How do you grip a surface where charged and greasy side chains sit side by side? This site mixes glutamates and lysines with nonpolar patches, spread over helices and loops. A binder has to cover the patches without stripping water from a charge and leaving it unpaired.

Our target is an integron-associated effector binding protein domain-containing protein from Gammaproteobacteria: MIFEVNSYVGVNSIKFGMSREGVRNTLLNYEYRIFRRNSYSESPIDGYDDIGLNISYDSSDKVEALEFSEPACVVLNGIDVFSITASEVYALIKKLDQDVMIDADGLISFKLGVGVYEPFYEEEYMHPIESFIVFKQGYYDSIDFG

Our starting design is an antibody Fv: VH: QVQLQESGPGLVKPSETLSLTCTVSGFDIEVYSVHWVRQAPGKGLEWLGVIVVGVGTKYNTPFTSRLTISVDTSKNQFSLKLSSVTAADTAVYYCARLDTYNGVHWGQGTLVTVSS VL: EIVLTQSPDFQSVTPKEKVTITCRASQSVGNYLHWYQQKPDQSPKLLIKHASTLVSGIPSRFSGSGSGTDFTLTINSLEAEDAATYYCQQDNRLPITFGQGTKLEIK

All structures and binding effects here are computed, and none is measured at the bench. Numbering runs sequentially along each chain. Antibody residues carry VH or VL, and the rest are the target's.

## VH E30Y, Y32K and V52H

We begin with VH E30Y, Y32K and V52H. VH Glu30 rests against the target's Lys95, VH Tyr32 against Ile79 and Ile84, and VH Val52 against Ser87.

Predicted affinity is far lower than at the start, and no reliable binding arrangement emerges. Lysine probably suits two isoleucines poorly, but we cannot separate the three effects.

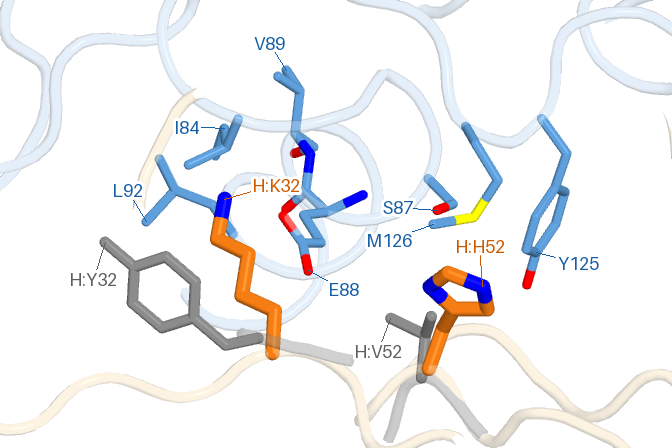
VH V52H and Y32K are overlaid on the earlier pose near Ile84, Ser87 and Glu88, with old side chains gray, new ones orange and target residues blue. Here and below, any dashes link polar atoms that lie close in one sampled model; a bond that most other predictions lack is treated as absent in the text.

## VH E30M, S33K and V50I

Next come VH E30M, S33K and V50I. VH Glu30 touches Lys95, VH Ser33 hydrogen-bonds to Glu88 through both backbone and side chain, and VH Val50 has no lasting contact.

This variant is predicted to bind far more weakly than the start and cannot be placed with confidence. Lysine near glutamate sounds attractive, but it may not fit where a small serine does.

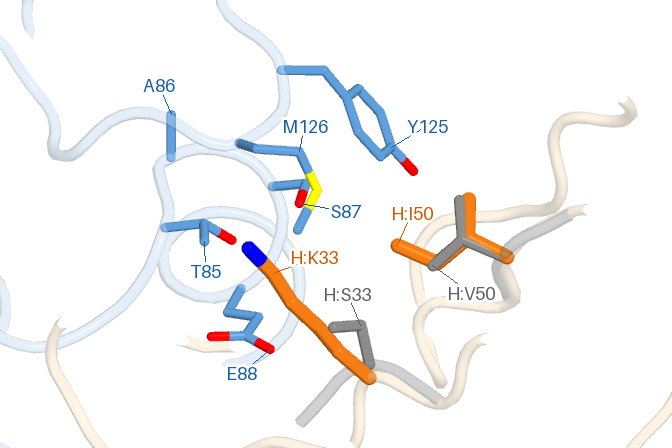
VH S33K and V50I are overlaid on the earlier pose near Glu88, Tyr125 and Met126.

## VH E30D and V50L, VL R93A

Now take VH E30D and V50L with VL R93A. Of the old residues, only VH Glu30 steadily touches the target, at Lys95.

Predicted affinity is higher, making this the best design so far, and all three mutations carry forward. VH Asp30 adds a salt bridge to Lys95, and VH Leu50 reaches Tyr125, while VL Ala93 has no steady partner. Elsewhere, Glu88 loses both its salt bridge with VH Arg97 and its close approach to the like-charged VH Asp99, and VL Asp91 leaves Met126. The new contacts plausibly help, though none can take sole credit.

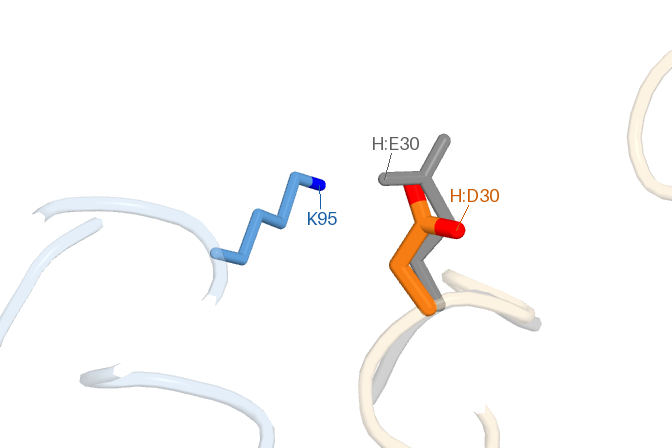
VH E30D is shown beside the target's Lys95.

## VH D30F

VH D30F puts an aromatic ring in place of the aspartate paired with Lys95.

The result is a far lower predicted affinity, with no dependable structure. Phenylalanine is bulky and cannot answer the lysine's charge, which suggests that this spot prefers an acid.

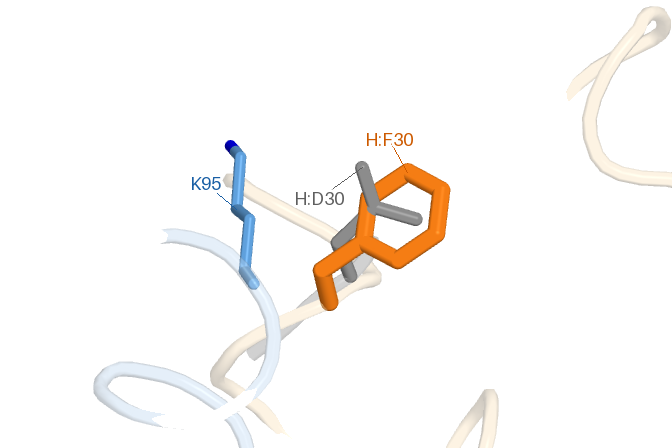
VH D30F is laid onto the earlier pose beside Lys95.

## VH V52T

VH V52T swaps a methyl for a hydroxyl in CDR-H2, where the valine leans on Ser87.

The variant is predicted to bind far more tightly and becomes the best design so far. VH Thr52 lies against Glu88. VH Asn102 gains a hydrogen bond to Ser83 and VL Asp91 returns to Met126, although VH Asp99 again approaches Glu88. A polar group of similar size probably makes a better neighbour for the glutamate, even without a modelled hydrogen bond.

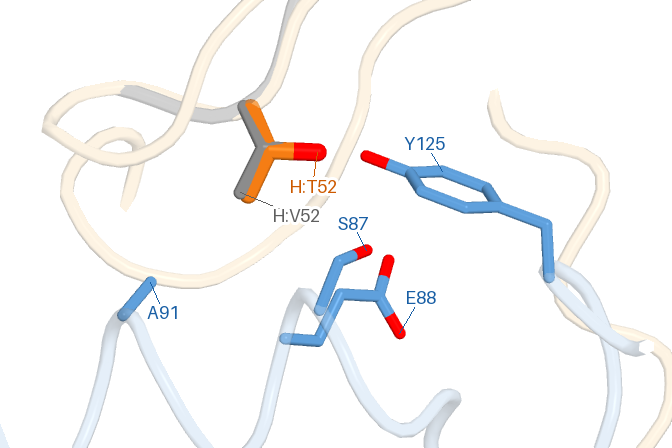
VH V52T appears among Ser87, Glu88, Ala91 and Tyr125.

## VH V31Y and Y32H

In CDR-H1, consider VH V31Y and Y32H. VH Val31 nestles against Ile79, Glu88 and Leu92, and VH Tyr32 covers Ile79 and Ile84.

Predicted affinity falls far below that of the best design so far, and the binding geometry is uncertain. Tyrosine may crowd the valine's space, while histidine offers the isoleucines less nonpolar surface.

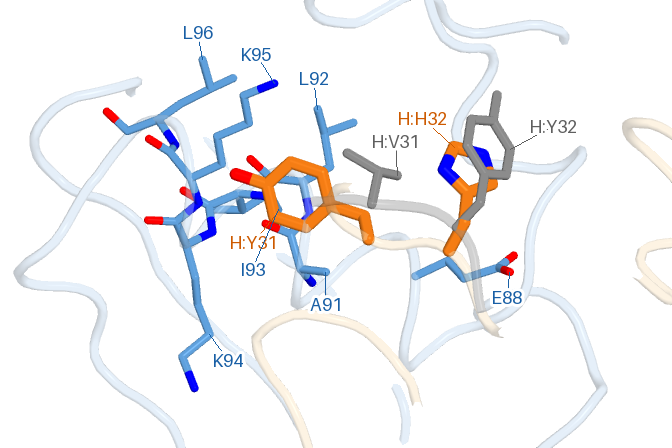
VH V31Y and Y32H are superimposed on the earlier pose near Glu88, Ala91, Leu92 and Lys95.

## VH K58T and Y101F, VL N92Y

This variant combines VH K58T and Y101F with VL N92Y. VH Lys58 forms a salt bridge with Glu122 and touches Tyr125, VH Tyr101 meets Ser83 and Pro128, and VL Asn92 hydrogen-bonds to His127 through backbone and side chain.

It is predicted to bind much more weakly. VH Phe101 keeps the ring's contacts, but VH Thr58 has no steady partner, and VL Tyr92 only grazes Glu124, Met126 and His127. VH Ser33 also loses its packing against Glu88. The missing salt bridge and hydrogen bonds are the likely costs.

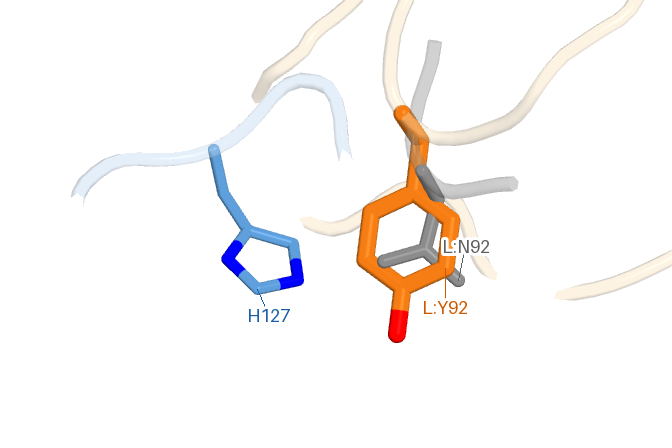
VL N92Y is shown with His127.

## VL A93R

VL A93R restores the starting arginine where alanine just brushes Glu123.

Predicted affinity is lower, so alanine stays. The arginine does hydrogen-bond to the backbone of Glu123, and the contacts therefore don't explain the loss. Perhaps ordering such a flexible side chain costs more than the bond returns.

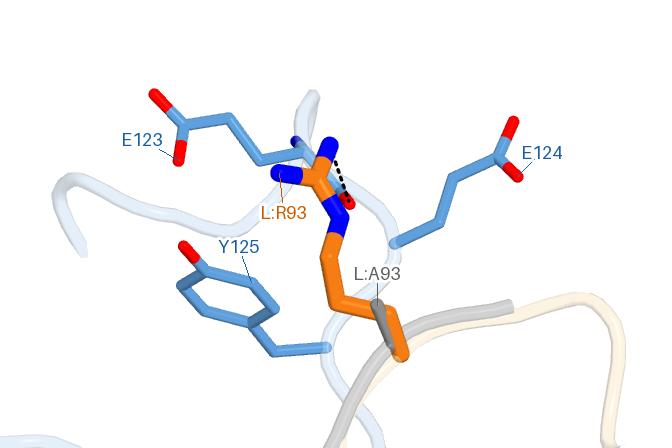
VL A93R is drawn beside Glu123, Glu124 and Tyr125.

## VH Y32E and VL Y32L

VH Y32E and VL Y32L replace a tyrosine on each chain. The VH ring covers Ile79 and Ile84, while VL Tyr32 hydrogen-bonds to His127 and lies against it and Pro128.

Together they give a far lower predicted affinity and no trustworthy pose. A charge beside isoleucines is probably costly, and leucine cannot supply the tyrosine's hydrogen bond.

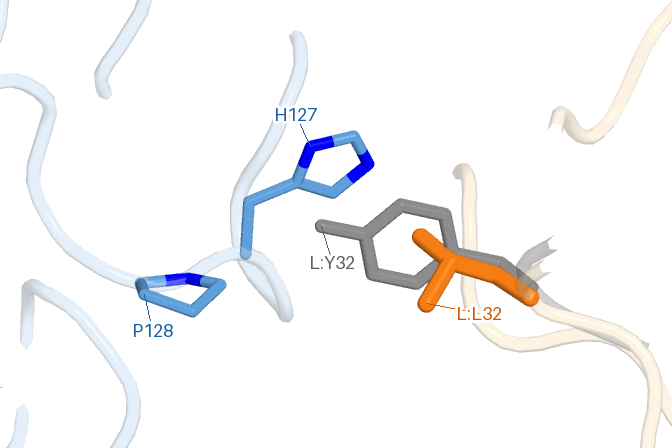
VL Y32L is overlaid on the earlier pose beside His127 and Pro128.

## VH D30I and VL Y32T

VH D30I changes the acid paired with Lys95, and VL Y32T changes the ring on His127 and Pro128.

This antibody is predicted to bind far more weakly, and its placement is unresolved. Losing the charge, the ring or both could be responsible.

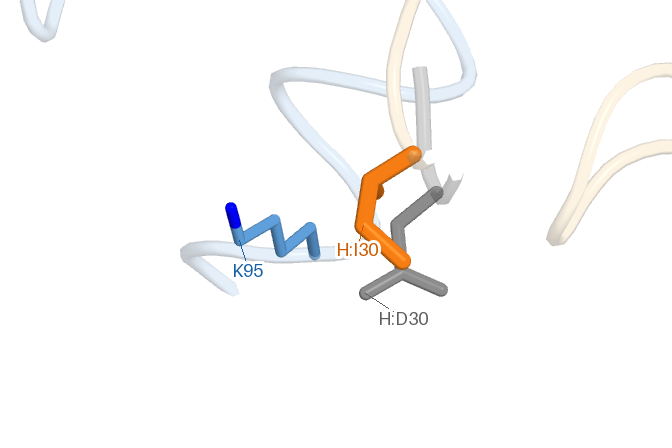
VH D30I appears next to Lys95.

## VL Y32I

What about VL Y32I alone, at that same contact with His127 and Pro128?

Predicted affinity is far lower, with no convincing complex. Here we can assign the loss to one position. Isoleucine is nonpolar, but it presumably cannot stand in for a flat ring bearing a hydroxyl.

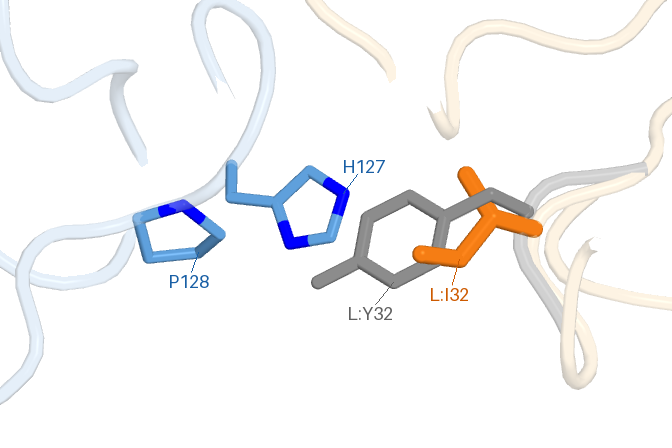
VL Y32I is laid onto the earlier pose with His127 and Pro128.

## VH D28Y

VH D28Y replaces the other aspartate that forms a salt bridge with Lys95.

The variant is predicted to bind much more weakly and yields no reliable structure. As at VH position 30, the lysine seems to favor an acid over a ring.

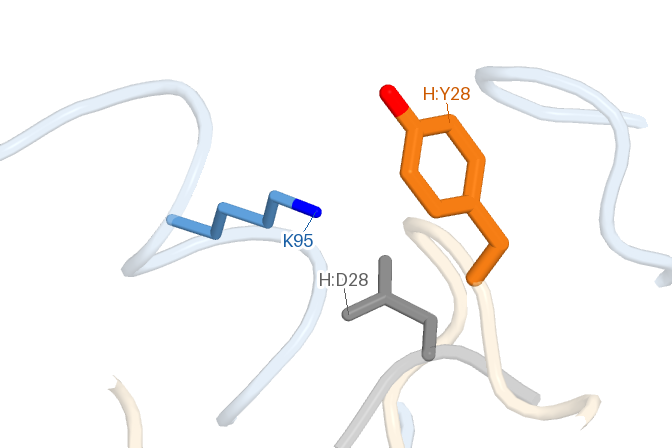
VH D28Y is superimposed on the earlier pose near Lys95.

## VL N92L

VL N92L exchanges the asparagine hydrogen-bonded to His127 for a leucine of similar size.

Predicted affinity comes out far lower. The leucine only skims Glu123 and His127. VL Asp91 gains a backbone hydrogen bond to His127 but leaves Met126, VH Thr52 picks up Ser87, and VH Asn102 loses its bond to Ser83. The amide's hydrogen bonding appears to matter in a way that matching its size cannot replace.

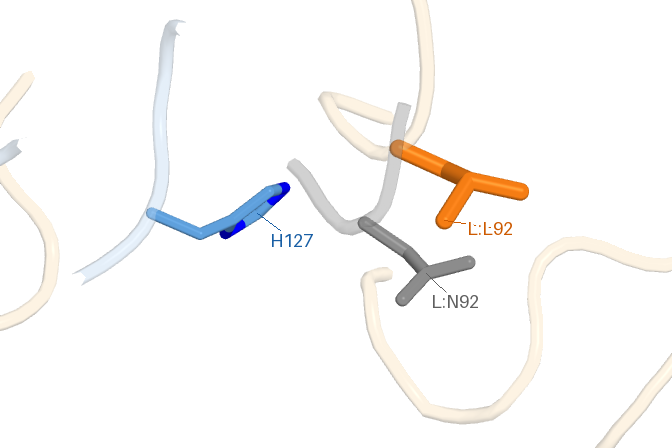
VL N92L is drawn with His127.

## VH Y32P and V55T

VH Y32P alters the contact with Ile79 and Ile84, and VH V55T alters the valine resting on Tyr90 and Ala91.

This combination is predicted to bind far more weakly, leaving no clear pose to inspect. Proline may distort the loop as well as removing the ring, and threonine brings a hydroxyl to a largely nonpolar contact.

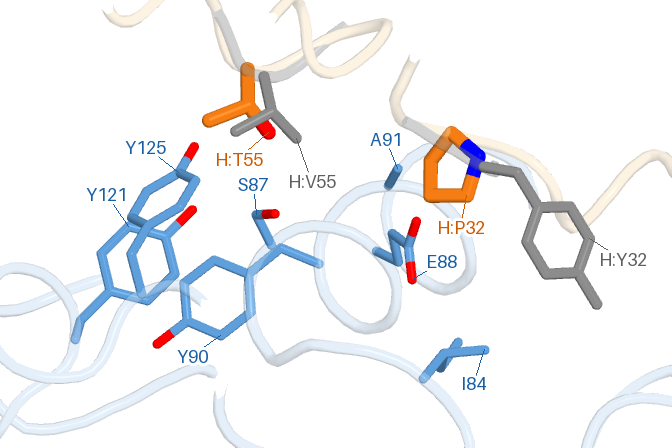
VH V55T and Y32P are overlaid on the earlier pose near Ile84, Tyr90 and Ala91.

## VH D30E and D99N

VH D30E lengthens an acid paired with Lys95, and VH D99N turns the aspartate near Glu88 into an amide.

Predicted affinity is higher, and both mutations enter the best design so far. VH Asn99 hydrogen-bonds to Glu88 and the backbone of Ser83. VH Glu30 still touches Lys95 but without the salt bridge, and VH Tyr32 loses Ile79. Trading charge repulsion for hydrogen bonds is a plausible explanation, although neither mutation is tested alone.

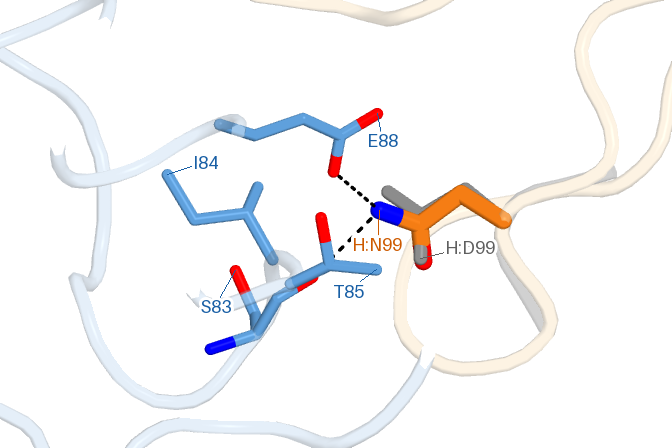
VH D99N is shown among Ser83, Ile84, Thr85 and Glu88.

## VH Y101F and VL Y32L

VH Y101F removes the hydroxyl from the ring on Ser83 and Pro128, and VL Y32L replaces the tyrosine that touches and hydrogen-bonds to His127.

The variant is predicted to bind more weakly, so neither is kept. VH Phe101 retains its contacts, and VL Leu32 touches His127 without a hydrogen bond. VH Tyr32 regains Ile79, while VL Asp91 loses Met126. The missing bond to His127 may contribute, in keeping with the other substitutions there.

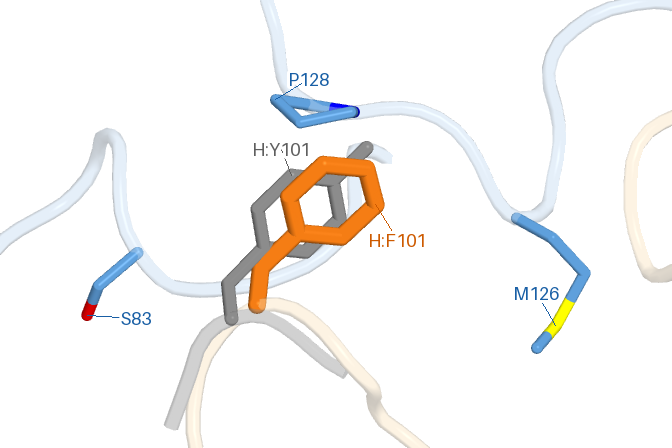
VH Y101F appears with Ser83, Met126 and Pro128.

## What this target wants

The best design overall carries VH V50L, V52T and D99N with VL R93A, and VH position 30 is back to glutamate. It is predicted to bind far more tightly than the start, with a confidently modelled interface.

Here is its sequence: VH: QVQLQESGPGLVKPSETLSLTCTVSGFDIEVYSVHWVRQAPGKGLEWLGLITVGVGTKYNTPFTSRLTISVDTSKNQFSLKLSSVTAADTAVYYCARLNTYNGVHWGQGTLVTVSS VL: EIVLTQSPDFQSVTPKEKVTITCRASQSVGNYLHWYQQKPDQSPKLLIKHASTLVSGIPSRFSGSGSGTDFTLTINSLEAEDAATYYCQQDNALPITFGQGTKLEIK

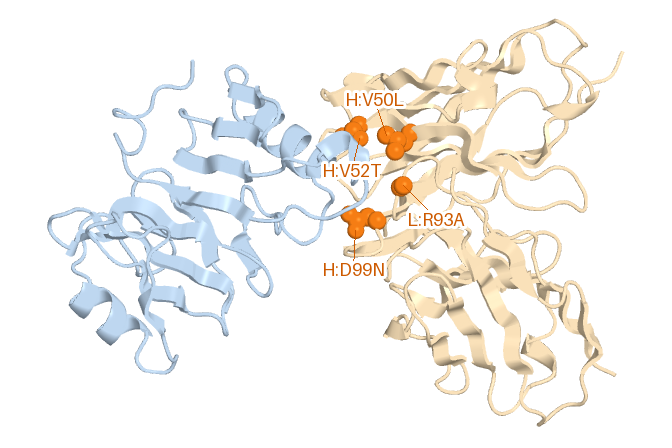
The whole final complex shows the target in pale blue, the binder in pale orange and the side chains that differ from the start as orange spheres.

The predictions favor acids at VH 28 and 30, facing Lys95. Around Glu88, they favor small, neutral, polar side chains: VH Ser33, Thr52 and Asn99. His127 is best served by the hydrogen-bonding pair VL Tyr32 and Asn92, and at VL 93 alanine does better than arginine.

Nonpolar packing comes from VH Val31 and Tyr32 on the patch of Ile79, Ile84 and Leu92, from VH Val55 on Tyr90 and Ala91, and from VH Leu50 on Tyr125, while VH Lys58 pairs with Glu122. These positions change only in combinations, so their individual needs are less certain.

Above all, the predictions argue against trading the polar partners of Lys95 and His127 for greasy ones. More tentatively, they argue against charges on the isoleucine patch, and against bulky or acidic side chains beside Glu88.